# Shaping a minibinder against a DUF3291 protein

A tyrosine at the end of a short helix is the landmark of this site on a bacterial DUF3291 domain-containing protein. Nearby lie nonpolar side chains and a stretch rich in arginine.

Target sequence: MTTSPTPWQLAQVNIAELKVPISHPDVQDFVDGLAPINAQAEASSGFVWRLQDEAGDATQIAYDPNPLLIVNLSVWESADALKAFTYSPEHLAYVRRRREWFSRLAAPHFCMWWIPADHRPTPAEARQRLHLLKTHGPSAAAFTFSTLYSPEMPSAASSHT

Starting binder, 82 residues: MSLSEASLEALDNLFDFFFSFDDDEDDEEEDEFFDKLIEAAAELQEAQKEEAATGNSELVIIAYQQLVDIVLAYQRRRERRR

Every structure and outcome here was computed, and no affinity was measured.

The binder began with its first helix against target Y87 and F145, and the following loop beside target R104. Its second helix ran along the target from P89 to R99. Each step edited the template, meaning the best design so far, and was judged against it.

## 1. E9Y+F18S

The predicted effect of E9Y+F18S was negative. Binder F18, in the first helix, had covered target L92 and V95 and made a backbone hydrogen bond to R98. Serine kept none of this, only grazing target Y87, and the binder shifted. Binder position 9 had little contact before or after, so the lost nonpolar bulk at 18 was the likelier cause.

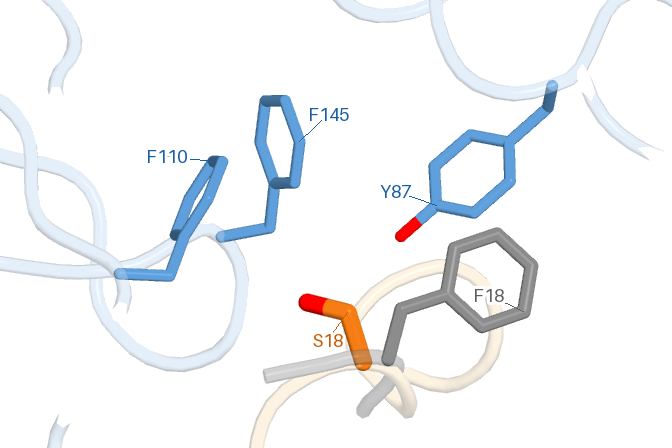
F18S near target Y87, F110 and F145, with the old binder laid onto the new pose, the old side chain gray, the new one orange and target residues blue. Only one of the repeated predictions is pictured each time, with dashes for its possible hydrogen bonds; a bond that most other predictions lack is treated as absent in the text.

## 2. L14I+F18Y

L14I+F18Y was predicted to be deleterious. Binder I14 still rested on target Y87. Binder Y18 kept target L92 but lost V95 and the backbone bond to R98, while binder F21 came away from target R98 and R99. A hydroxyl may have been a poor match for the nonpolar patch beneath position 18.

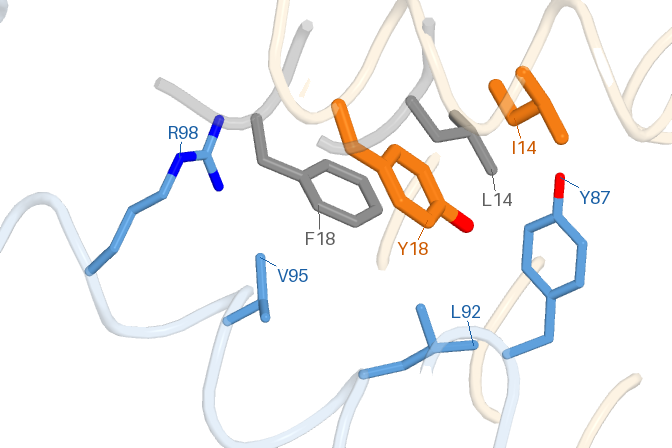
F18Y and L14I with target Y87, L92, V95 and R98.

## 3. D12H+L14V

For D12H+L14V, the predicted effect was strongly negative. In the first helix, binder D12 had formed a salt bridge with target K83, which histidine replaced with a hydrogen bond and packing. Binder V14 lost target Y87, and the pose moved. Giving up the charge pair plausibly contributed, although the edits were not separated.

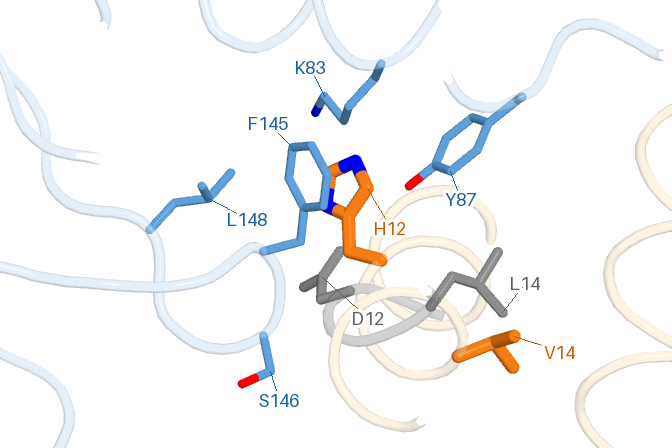
D12H and L14V among target K83, Y87, F145, S146 and L148.

## 4. F19R+L37D+I38L+Q45M

F19R+L37D+I38L+Q45M was predicted to be highly deleterious. The variant could not be placed reliably, so its contacts were unknown. In the template, binder L37 and I38 had lain against target L92, F19 against target R98 and H109, and Q45 had bonded to target E90. Putting an acid beside a leucine, or one arginine beside another, could have been costly.

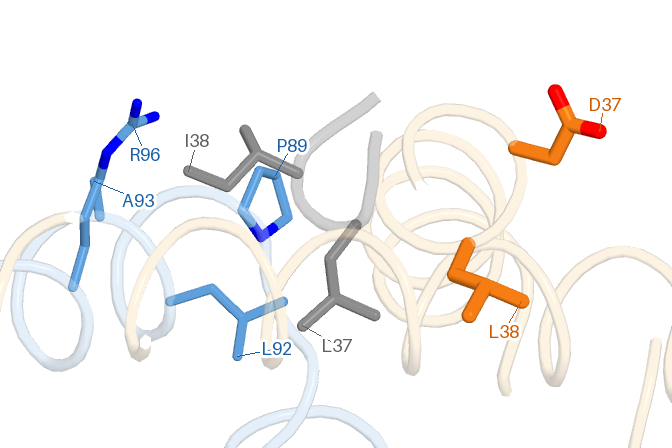
L37D and I38L laid onto the template's pose, beside target P89, L92, A93 and R96.

## 5. D16N+A41V

A large negative effect was predicted for D16N+A41V. Binder N16 gained contact with target F145, and V41, in the second helix, met target P89 as alanine had. The binder shifted, however, separating its L11 from target Y87 and its F15 from target F110. The contacts at the edited positions did not explain so large a loss.

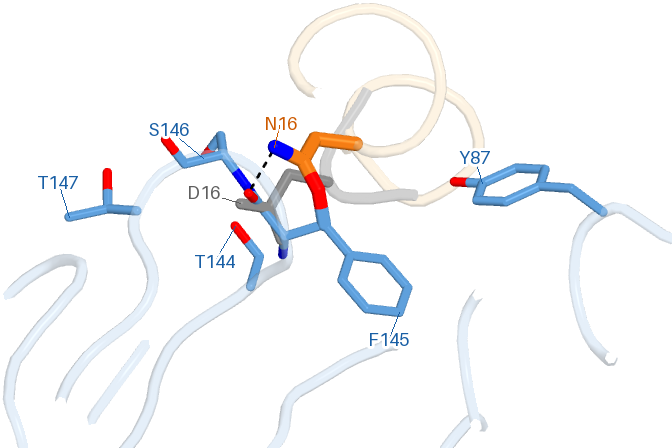
D16N near target Y87, T144, F145 and S146, with the old binder laid onto the new pose.

## 6. D27Q+D31W+D35Q+L37F

The combination D27Q+D31W+D35Q+L37F was predicted to be severely deleterious, and no dependable pose emerged. On the template's second helix, D27 had paired with target R99, and D31 and D35 with target R96. Removing these acids probably spoiled the charge match, though the larger residue at binder 37, beside target L92, may have shared the blame.

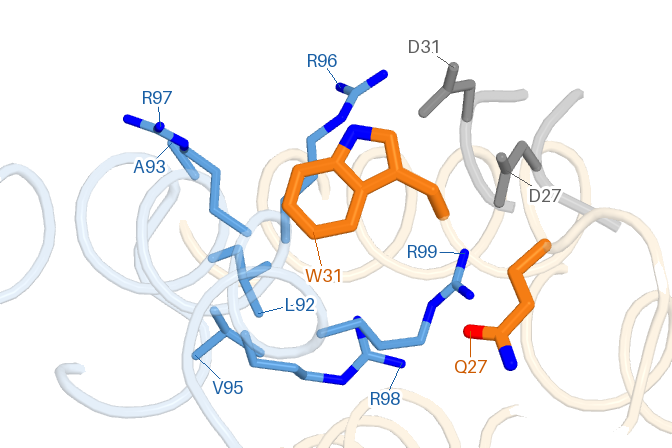
D31W and D27Q laid onto the template's pose, along the target stretch from L92 to R99.

## 7. L14G+S20Q+F21W+Q45R

The predicted effect of L14G+S20Q+F21W+Q45R was positive. Binder R45 turned a hydrogen bond with target E90 into a salt bridge. In the loop, W21 set a broader ring against target R98, R99 and R104, whose positive charges are well suited to an aromatic face. Binder G14 gave up most contact with target Y87, and Q20 stayed peripheral. W21 and R45 were plausible contributors, but neither was isolated. All four edits entered the template.

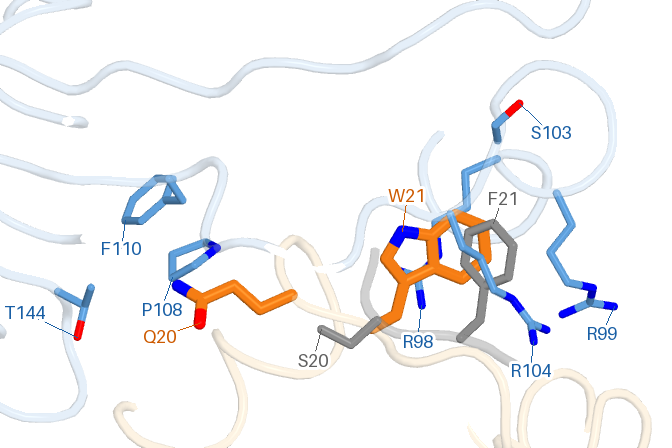
F21W and S20Q with target R98, R99, R104, P108 and F110.

## 8. W21Q+L37F

W21Q+L37F had a strongly negative predicted effect. Binder Q21 offered a hydrogen bond to target R99 in place of the ring's broad contact with the arginines. Binder F37 kept target L92 and reached Y87, while binder L11 lost its hold on Y87. Either the missing ring or crowding near that tyrosine could have been responsible.

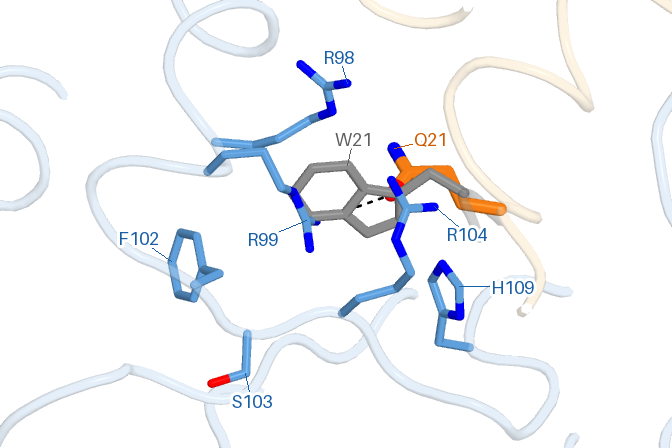
W21Q beside target R98, R99, F102, S103, R104 and H109.

## 9. F15L+F34L

F15L+F34L was predicted to be neutral, and the template was unchanged. Binder L15 kept target K83, T86, Y87 and F145 but lost F110. On the second helix, L34 kept target V95 and R96 but lost R98. Leucine apparently supplied enough nonpolar surface to stand in for these rings.

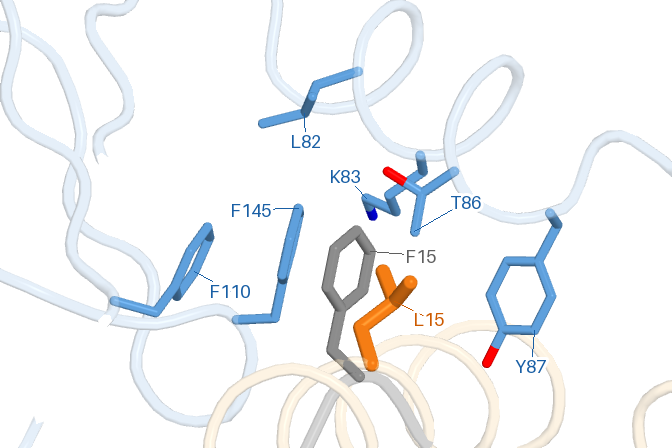
F15L among target L82, K83, T86, Y87, F110 and F145.

## 10. F18I+I38V

The pair F18I+I38V was predicted to be beneficial. Binder I18 retained target T86, Y87 and L92 and the backbone bond to R98, releasing V95. Binder V38 stayed on target L92 and A93 but left R96. Meanwhile, binder F15 gained target L82 and a backbone bond to Y87. Smaller side chains that remained nonpolar may have let the helices settle better. Both edits were carried forward.

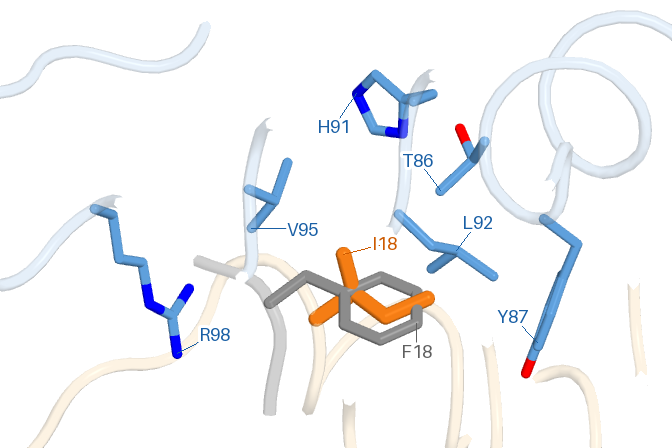
F18I with target T86, Y87, H91, L92, V95 and R98.

## 11. L11F+A42K

With L11F+A42K, the predicted effect was negative. Binder F11 kept the backbone bond to target Y87 and added packing there, and K42 leaned on target P89, which alanine had only brushed. Binder D16 lost target F110. These changes offered no clear explanation, but they showed that added contact need not improve a design.

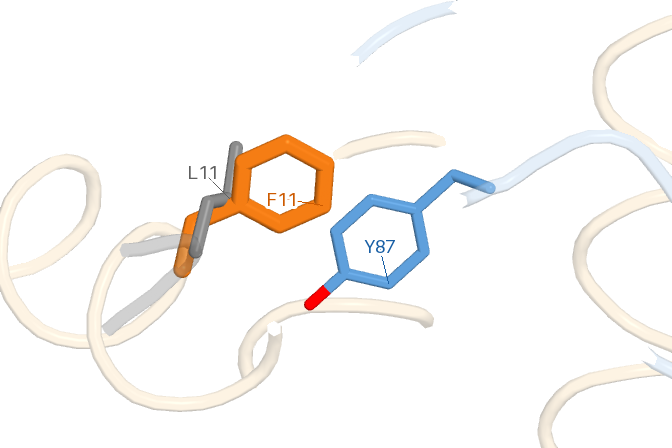
L11F beside target Y87.

## 12. F15L+F19Y

A positive effect was predicted for F15L+F19Y. In the first helix, Y19 preserved the ring's contacts with target N14, T86 and F110, reached F145, and added a hydrogen bond to T86. Binder L15 exchanged packing against target L82 for Y87. Since F15L had been part of a neutral pair in step 9, the new hydroxyl was the likelier source of the gain, although that comparison involved a different template. Both edits were kept.

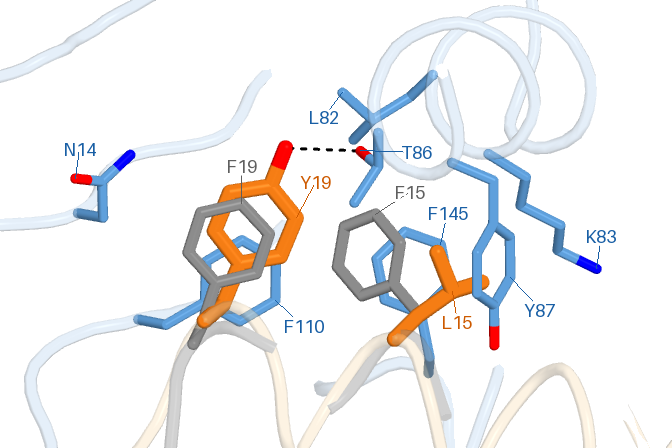
F19Y and F15L among target N14, K83, T86, Y87, F110 and F145.

## 13. D22P+D23G

The loop edits D22P+D23G were predicted to be neutral. Binder P22 preserved the backbone hydrogen bond to target R104, and position 23 remained at the fringe of that arginine. Binder E25 gained a salt bridge to it. The removed acids seemed dispensable, and the template stayed as it was.

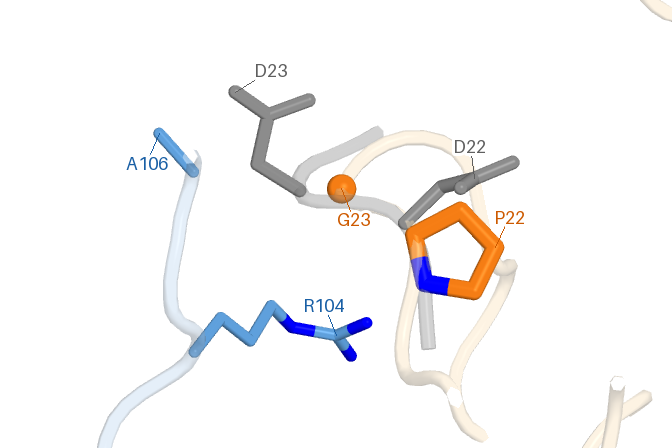
D22P and D23G near target R104 and A106.

## 14. Q20V+W21Q+F34W+D35W

Q20V+W21Q+F34W+D35W was predicted to be strongly deleterious. Binder V20 gained target F110, but Q21 surrendered the tryptophan's close fit against target R98, R99 and F102 through R104. Binder W34 lost target L92, and W35 lost the salt bridge to target R96. This echo of step 8 suggested that W21 mattered, though its removal was never tested alone.

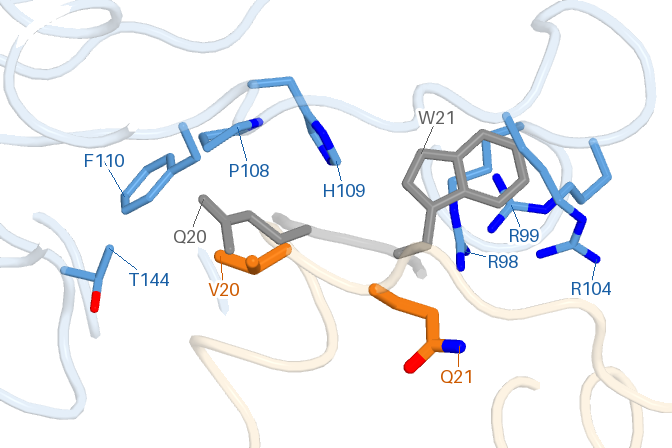
W21Q and Q20V with target R98, R99, R104, H109 and F110.

## 15. N13D+D23G

The prediction for N13D+D23G was neutral. Binder D13, in the first helix, formed a hydrogen bond with target S146, which asparagine had scarcely reached, and G23 stayed marginal to target R104. A polar bond at the rim may gain little over bonding to water. Neither edit was retained.

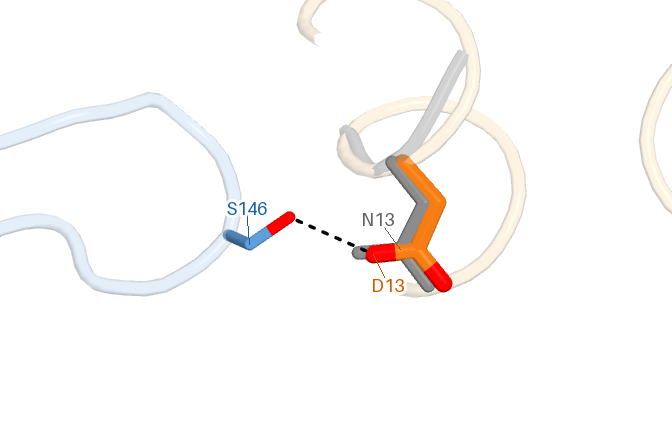
N13D beside target S146.

## 16. D22F+F34K+A41L+R45D

The predicted effect of D22F+F34K+A41L+R45D was sharply negative, and the binder's placement became uncertain. Binder F34 had sat against target L92, V95, R96 and R98, an unwelcoming place for a positive lysine. Binder D45 would have faced the like charge of target E90, and L41 might have crowded target P89. These were inferences from the template, in which position 22 had bonded to target R104 through the backbone.

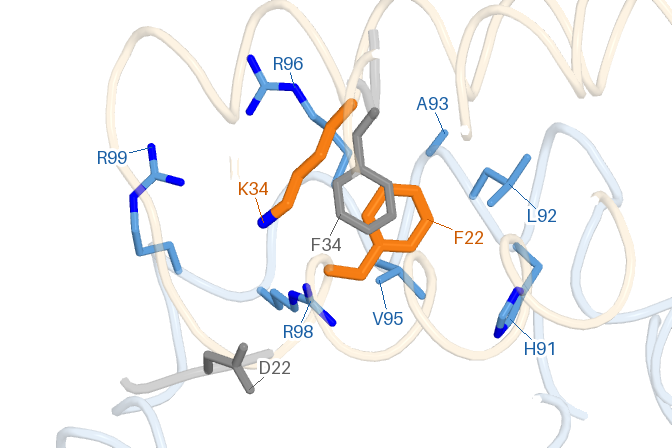
F34K and D22F laid onto the template's pose, with target L92, V95, R96, R98 and R99.

## What this target wants from a binder

The best design was the template from step 12, predicted to be far better than the start and with a confidently modelled interface. It carried L14G+F15L+F18I+F19Y+S20Q+F21W+I38V+Q45R.

Final sequence: MSLSEASLEALDNGLDFIYQWDDDEDDEEEDEFFDKLVEAAAELREAQKEEAATGNSELVIIAYQQLVDIVLAYQRRRERRR

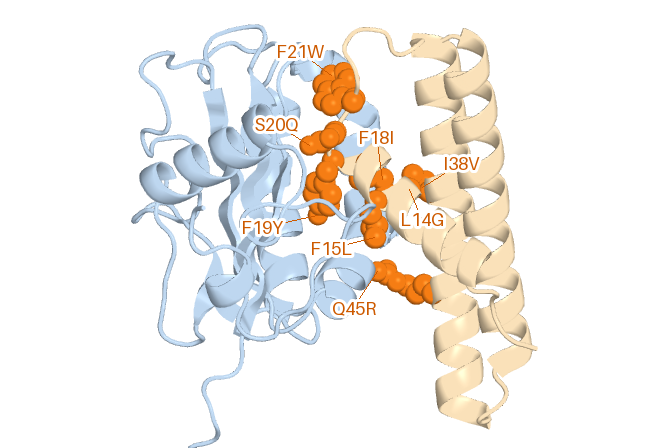
The final complex, with the target pale blue, the binder pale orange and side chains that differ from the start as orange spheres.

The predictions favored a nonpolar center of moderately sized side chains. Binder L11, L15 and I18 gathered around target Y87, while F34, L37 and V38 covered target L92 and a small A41 met target P89. Aromatic residues were favored at binder 19, where tyrosine both packed and bonded to target T86, and at 21, where tryptophan lay against the target's arginines.

Around that center, the predictions favored complementary charges: binder D12 for target K83, binder R45 for target E90, and binder D27, E30, D31 and D35 for the target's R96, R98, R99 and R104. Binder D16 added hydrogen bonds to the target loop from T144 to S146.

They disfavored designs with serine or tyrosine at binder 18, glutamine at 21, charges at 19, 34 or 37, larger residues at 37 or 41, or the loss of those charge pairs. Because edits always came in groups, each of these preferences remained an inference from combinations.